# Redesigning a minibinder for a CdiI immunity protein

The target is a CdiI immunity protein domain-containing protein from Nocardiopsaceae, possibly just one domain of it: MYDYLREFMTSAFHQDWKLDAPDERSSVRHYVSTNPRTRSMEVLAEIDDLLAADLSEKRLEKYIIRDLGANVVPPKGPNRWSTWLRAIRDDLESGITGD

The starting design is a 94-residue minibinder: SIETLKALMKEAKKIENKYQAIQDVIQATITRLLAQLAAAIAAEGPGSPAAKELTRQINVFKEQRQPVLIEKQKAKRKYNKYLDQLEEALEALA

Co-folded model of the target and the binder:
Amino acid sequence: MYDYLREFMTSAFHQDWKLDAPDERSSVRHYVSTNPRTRSMEVLAEIDDLLAADLSEKRLEKYIIRDLGANVVPPKGPNRWSTWLRAIRDDLESGITGD
Amino acid sequence: SIETLKALMKEAKKIENKYQAIQDVIQATITRLLAQLAAAIAAEGPGSPAAKELTRQINVFKEQRQPVLIEKQKAKRKYNKYLDQLEEALEALA
Repeated sequence: MYDYLREFMTSAFHQDWKLDAPDERSSVRHYVSTNPRTRSMEVLAEIDDLLAADLSEKRLEKYIIRDLGANVVPPKGPNRWSTWLRAIRDDLESGITGD
Repeated sequence: SIETLKALMKEAKKIENKYQAIQDVIQATITRLLAQLAAAIAAEGPGSPAAKELTRQINVFKEQRQPVLIEKQKAKRKYNKYLDQLEEALEALA
């Protein structure tokens, strides 16, 4: 389940991703620019589905870190992980539309 | 069984470590080329032949890195799956 999203996270947020890109937005934009638009649209749809699952913050963190394998440390705050995932979604959507 | 789960976890970790070692070699190469690219950009600009060639080489190694990252993550997911099952089995014995 979520195979496109898992591959995206492995590509954009692997162990050493900060050597590839200066920030998260740049990493997402690079993924969009180097993959077919249809692939990026599949990733976007899977993010929307994951957000719609409305997991608790603790379950979402575990899923993003352990299952999806993203090497990220989002800013602390309420709804830390859902806020981060929505930001990644927005960056991905912006890249798809060319903004 | 508990002993079977421990053996499966050990095997998954061994596979993860194998791919981690391969990843480290590829990443060291990419890191060296990125430093050379930065120097080429500073000396000749981002559109220079040297910068373009270094970018091409970096992309080749990034392509080689991708399947290694995928296999490492699969092994990590297996390890975590077996760990969850082990914790459930231990809880059932308590």

The site combines helical stretches of the target, including Arg6 to Ser11, Leu19 and Asp20, and Ile65 to Leu68, with loop residues such as His14, Gln15 and Asp16. It is a largely polar surface that carries both kinds of charge. The binder's first helix meets Gln15 and Asp16, while its second runs from Asp20 past His14 to Arg66 and Asp67.

Every structure and outcome here comes from computer prediction, and none has been measured in the lab. Each variant is built on the best design so far, called the working design, and compared with it.

1. With glutamine in place of the binder's Arg77 and aspartate in place of Asn80, the complex is predicted to be about equally stable. Arg77 forms a salt bridge with the target's Asp67 but also lies near the like charge of Arg6. Glutamine gives up both and hydrogen bonds to the Asp67 backbone, while Asp80 only grazes the target's Arg66, which Asn80 rests against. Gains and losses may cancel, and neither change is kept.

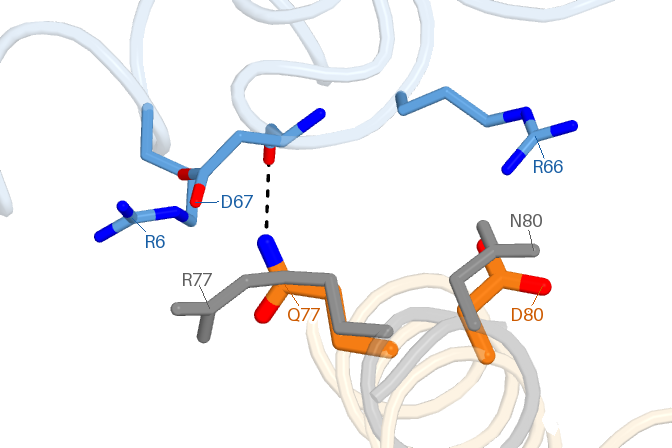
Glutamine in place of Arg77 and aspartate in place of Asn80, near the target's Arg6, Arg66 and Asp67, with old side chains gray, new ones orange and target residues blue. Dashes in these pictures mark polar contacts in a single prediction; the text follows the consensus of the predictions, so the two can differ.

2. Next comes phenylalanine in place of Leu69, on the binder's second helix. The predicted call is that it greatly reduces binding. Leucine lies against the target's His14, and the variant cannot be placed on the target with any confidence. A rigid aromatic ring may be too bulky for the space beside that loop, so leucine stays.

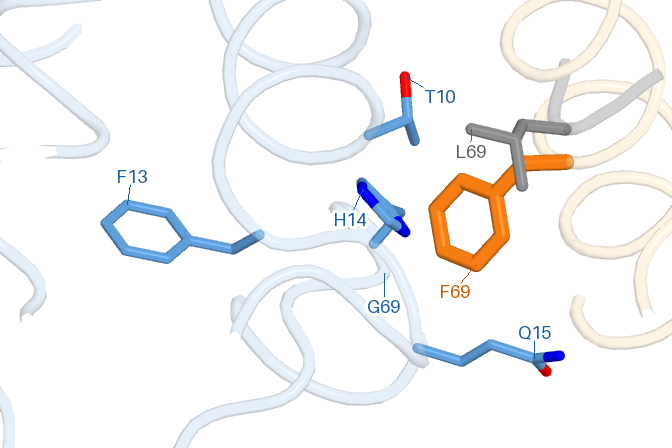
Phenylalanine in place of Leu69, with the target's Thr10, Phe13, His14, Gln15 and Gly69.

3. The variant with phenylalanine in place of Gln66 looks, in prediction, like a worse binder than the working design. Glutamine sits against the target's Ser11, and the ring covers Thr10 as well. Some contacts appear elsewhere, including a salt bridge from the binder's Lys62 to Asp20. However, the binder's Arg65 leaves His14, and its Gln73 loses a hydrogen bond to the target's Arg66 backbone. The ring seems to gain surface at its neighbors' expense, and it is dropped.

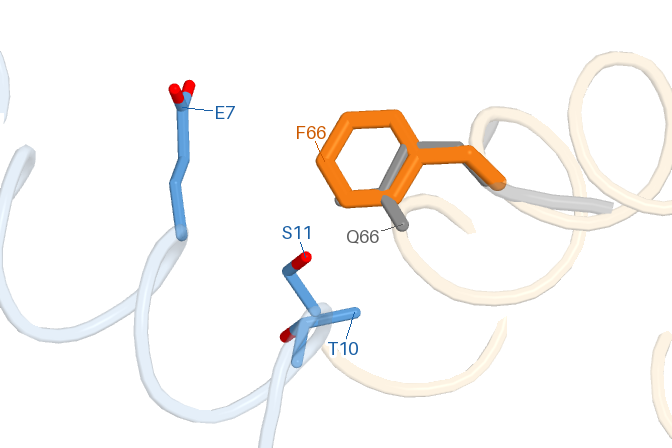
Phenylalanine in place of Gln66, with the target's Glu7, Thr10 and Ser11.

4. With asparagine in place of the binder's Arg65, predicted affinity moves sharply downward. Arginine lies along the target's His14, hydrogen bonds to it and forms a salt bridge with Asp20. No dependable complex emerges for the variant. Asparagine is short and neutral, so it probably cannot span the two target residues or answer the acid's charge. Arginine stays.

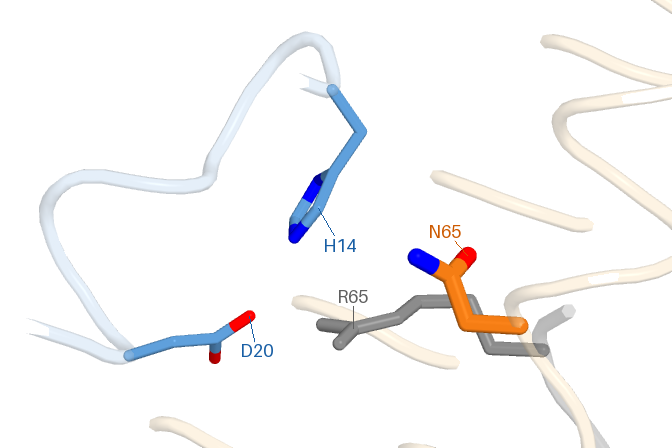
Asparagine in place of Arg65, laid onto the earlier design's pose, with the target's His14 and Asp20.

5. Once alanine is put in place of Leu34, on the first helix, the binder is expected to grip the target about as tightly as the working design does. Leucine only brushes the target's Leu19, and alanine makes no consistent contact. The hydrogen bond from the binder's Arg65 to His14 also goes, at no evident cost. Position 34 appears peripheral, and the change is not kept.

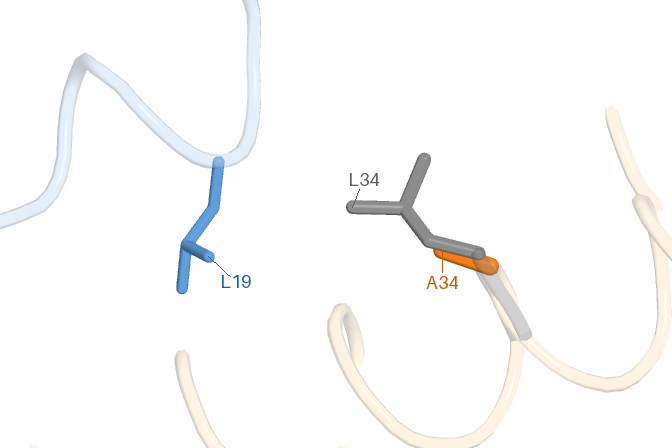
Alanine in place of Leu34, with the target's Leu19.

6. The likely effect of valine in place of the binder's Leu69 is that predicted binding gets weaker. Valine touches the target's Thr10 instead of His14, and the binder's Gln73 again loses its hydrogen bond to the Arg66 backbone. With both a larger and a smaller side chain faring worse, leucine seems to have the length and shape to reach His14 without crowding it. It remains.

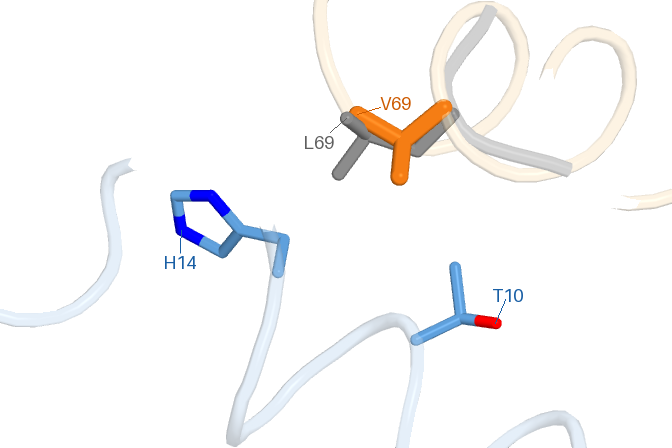
Valine in place of Leu69, with the target's Thr10 and His14.

7. With valine in place of Lys62, on the second helix, the complex is predicted to be far less stable. Lysine lies against the target's Asp20, and the variant's position on the target is too uncertain to read contacts from. Putting a short hydrophobic group beside an acid, where there was a long positive one, plausibly removes a useful attraction. Lysine stays.

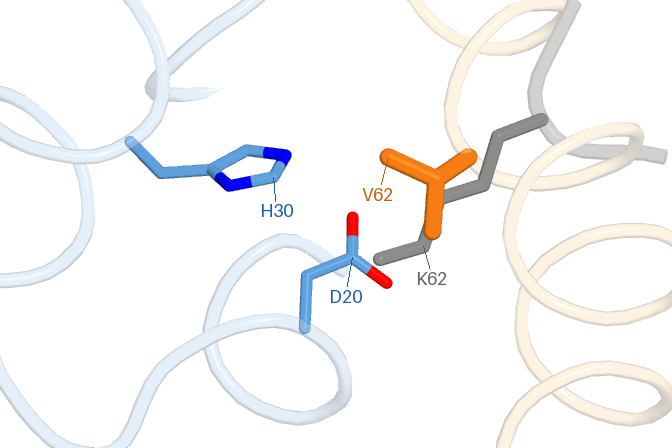
Valine in place of Lys62, laid onto the earlier design's pose, with the target's Asp20 and His30.

8. This variant has methionine in place of the binder's Ile30 and isoleucine in place of Gln73. The predicted call is a large reduction in binding, with no trustworthy bound arrangement. Ile30 hardly reaches the target's Asp20, whereas Gln73 hydrogen bonds to the Arg66 backbone, which an isoleucine side chain cannot do. That makes position 73 the likelier culprit, but the changes are not tested separately. Both are discarded.

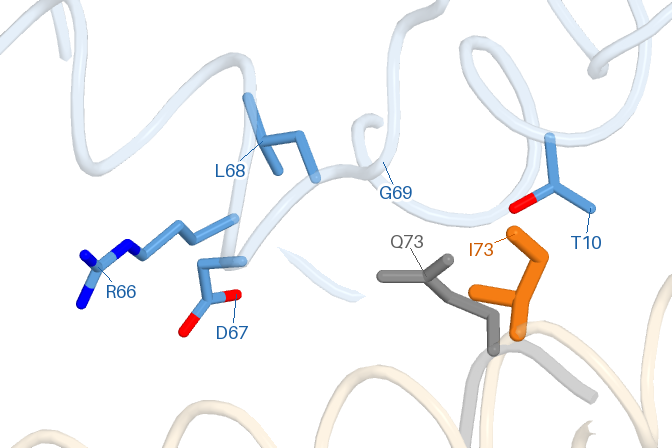
Isoleucine in place of Gln73, with the target's Thr10, Arg66, Asp67, Leu68 and Gly69.

9. The variant with tyrosine in place of Asn80 looks like a better binder than the working design, according to the prediction. Both residues rest against the target's Arg66, but an aromatic ring offers a broad face to arginine's chain and charged tip, which may explain the gain. The binder's Gln73 also picks up contact with Arg6, while its Asp84 loses a salt bridge to Arg66. Tyr80 joins the working design.

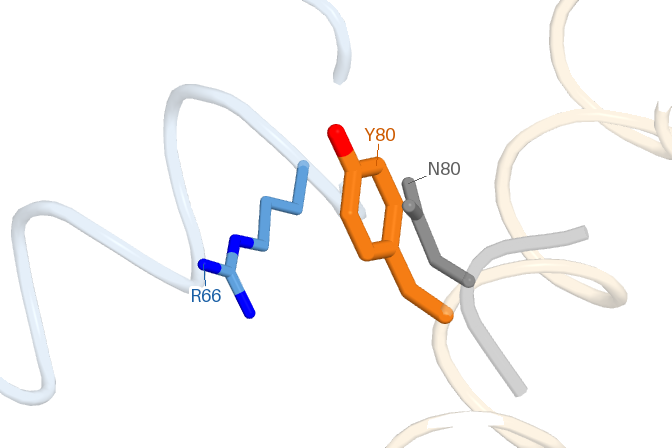
Tyrosine in place of Asn80, with the target's Arg66.

10. With alanine in place of the binder's Arg77, predicted affinity moves downward. The salt bridge to the target's Asp67 disappears, along with the close approach to Arg6, and alanine only skims Arg66 and Asp67. The binder's Gln73 gains contact with Leu68 and Gly69. In this setting, alanine may sit too far from the target to make up for what arginine supplied, so the working design keeps Arg77.

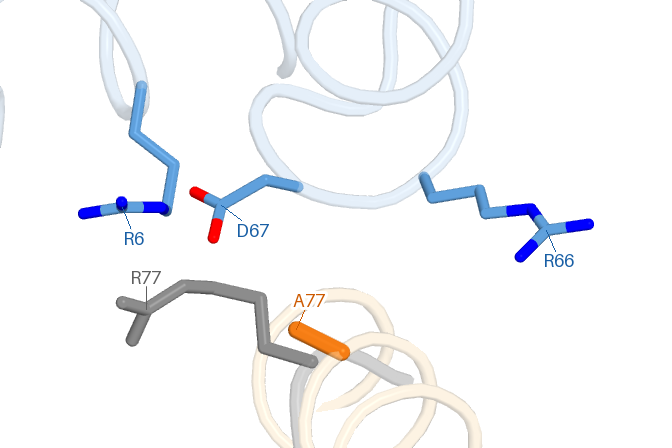
Alanine in place of Arg77, with the target's Arg6, Arg66 and Asp67.

11. Once lysine is put in place of Arg65 and phenylalanine in place of Gln73, the binder is expected to grip the target far more loosely. No reliable complex is found. In the working design, Arg65 spans the target's His14 and Asp20, while Gln73 touches Arg6 and Thr10 and hydrogen bonds to the backbone of Arg66 and Asp67. Lysine keeps the charge but lacks arginine's flat tip, and phenylalanine cannot make those bonds. Either could be responsible, and neither is kept.

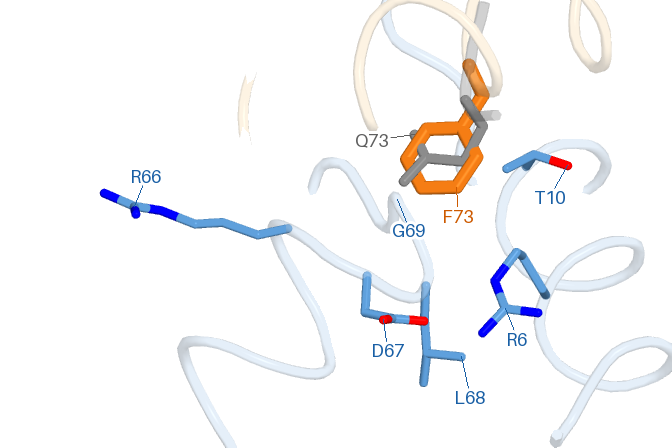
Phenylalanine in place of Gln73, with the target's Arg6, Thr10, Arg66, Asp67, Leu68 and Gly69.

12. The likely effect of arginine in place of the binder's Lys72 is that predicted binding gets neither stronger nor weaker. Lysine hydrogen bonds to the target's Gln15, and arginine leans against it instead. The binder's Gln73 loses touch with Arg6 and Thr10. One long, positive side chain seems to serve about as well as the other, and the working design is unchanged.

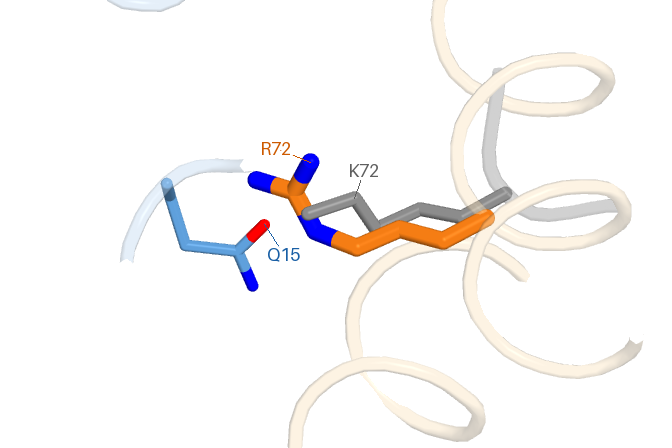
Arginine in place of Lys72, with the target's Gln15.

13. With valine in place of the binder's Thr31 and arginine in place of Lys72, the complex is predicted to be more stable. Arg72 now both leans against the target's Gln15 and hydrogen bonds to it, while Gln73 again leaves Arg6 and Thr10. Since arginine alone is neutral, the gain points to valine or to the combination. Valine, like threonine, scarcely meets the target's Leu19, so its own contacts do not explain the result. Both changes are carried forward.

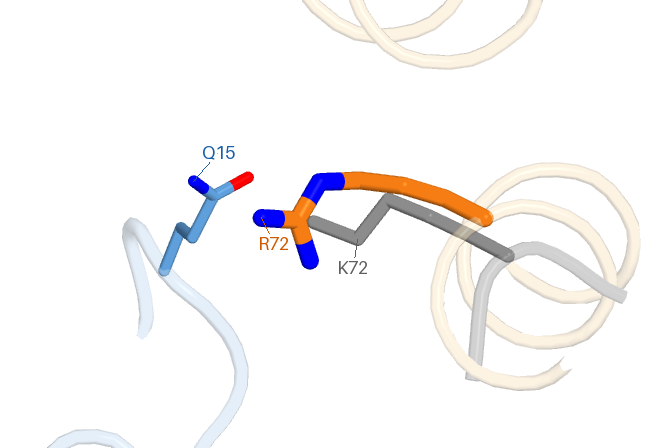
Arginine in place of Lys72, with the target's Gln15.

14. Next are histidine in place of the binder's Arg65 and glutamate in place of Arg77. The predicted call is that they greatly reduce binding, and the variant has no convincing placement. The arginines form salt bridges with the target's Asp20 and Asp67, respectively. Histidine is shorter and mostly uncharged, and glutamate would bring a negative charge near Asp67. Both are plausible liabilities that this variant cannot separate, and both are dropped.

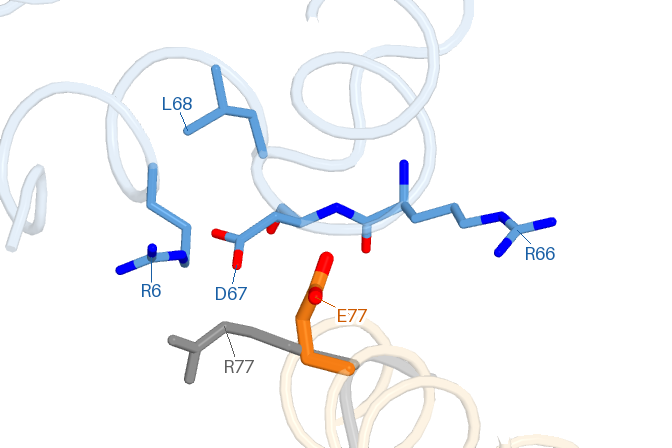
Glutamate in place of Arg77, laid onto the earlier design's pose, with the target's Arg6, Arg66, Asp67 and Leu68.

15. The variant with alanine in place of Arg77, now alongside Val31 and Arg72, looks like a better binder than the working design in prediction. The salt bridge and the like-charge encounter with the target's Arg6 vanish as before, but this time alanine settles against Asp67. The binder's Ile70 gains contact with Glu7, and its Gln73 with Thr10 and Leu68, although Arg72 loses its hydrogen bond to Gln15. A small side chain may pay off only when the helix can sit close, though the contacts do not show why this background allows that. Ala77 is kept.

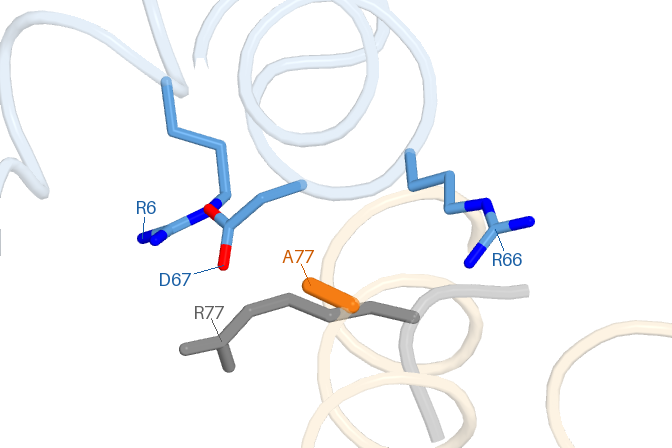
Alanine in place of Arg77, with the target's Arg6, Arg66 and Asp67.

16. With tyrosine in place of the binder's Lys62 and threonine in place of Gln66, predicted affinity moves steeply downward. In the working design, Lys62 forms a salt bridge with the target's Asp20, and Gln66 hydrogen bonds to Glu7 and Ser11. Tyrosine only grazes Asp20, and threonine holds no lasting contact. The binder's Ala77 also leaves Asp67, though its Arg65 regains a hydrogen bond to His14. Lost charge and lost reach could both contribute, and neither change is kept.

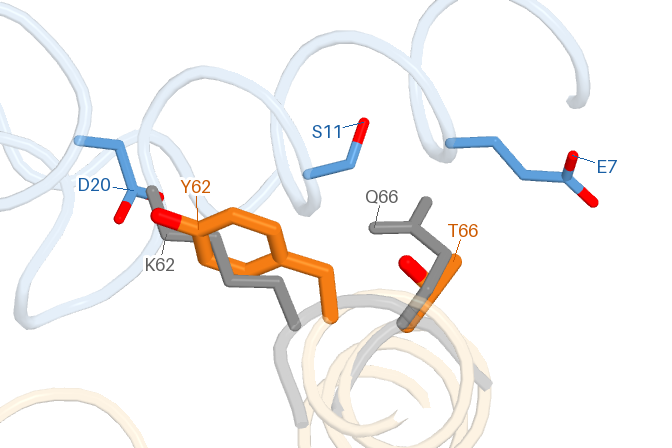
Threonine in place of Gln66 and tyrosine in place of Lys62, with the target's Glu7, Ser11 and Asp20.

The best design overall is variant 15, which carries Val31, Arg72, Ala77 and Tyr80. It is predicted to bind far better than the starting design, and its interface is modelled with confidence.

Its sequence is: SIETLKALMKEAKKIENKYQAIQDVIQATIVRLLAQLAAAIAAEGPGSPAAKELTRQINVFKEQRQPVLIERQKAKAKYYKYLDQLEEALEALA

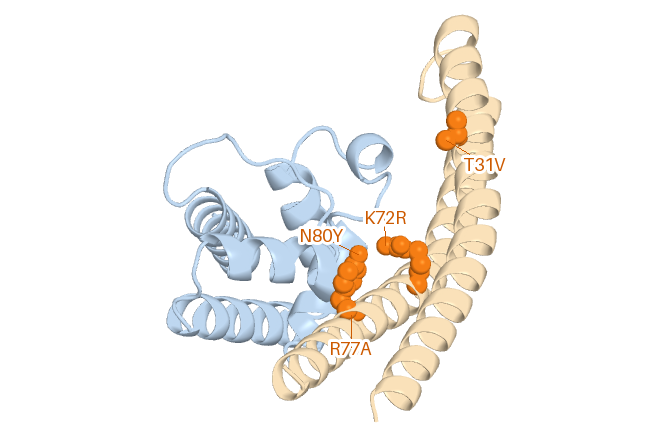
The whole final complex, with the target pale blue, the binder pale orange and the side chains that differ from the start as orange spheres.

For this target, the predictions favor a helix that presents long polar side chains around a well-fitted leucine. On the binder, Lys62 and Arg65 supply positive charge to the target's Asp20, and Arg65 and Leu69 lie against His14. Gln66 hydrogen bonds to Glu7 and Ser11, and Gln73 to the backbone of Arg66 and Asp67. Supporting contacts come from the binder's Ile70 at Glu7, Lys76 at Ile65 and Arg66, Gln20 and Gln23 at Gln15, and Gln27 at Asp16.

The predictions also favor tyrosine at binder position 80, against the target's Arg66. Alanine at 77 helps with Val31 and Arg72 present but hurts without them, so these are best treated as a set. They argue against short, neutral residues at 62 or 65, against phenylalanine at 66, and against a bulkier or shorter substitute for Leu69. Hydrophobic residues at 73 also look risky, although they are only tried alongside other changes.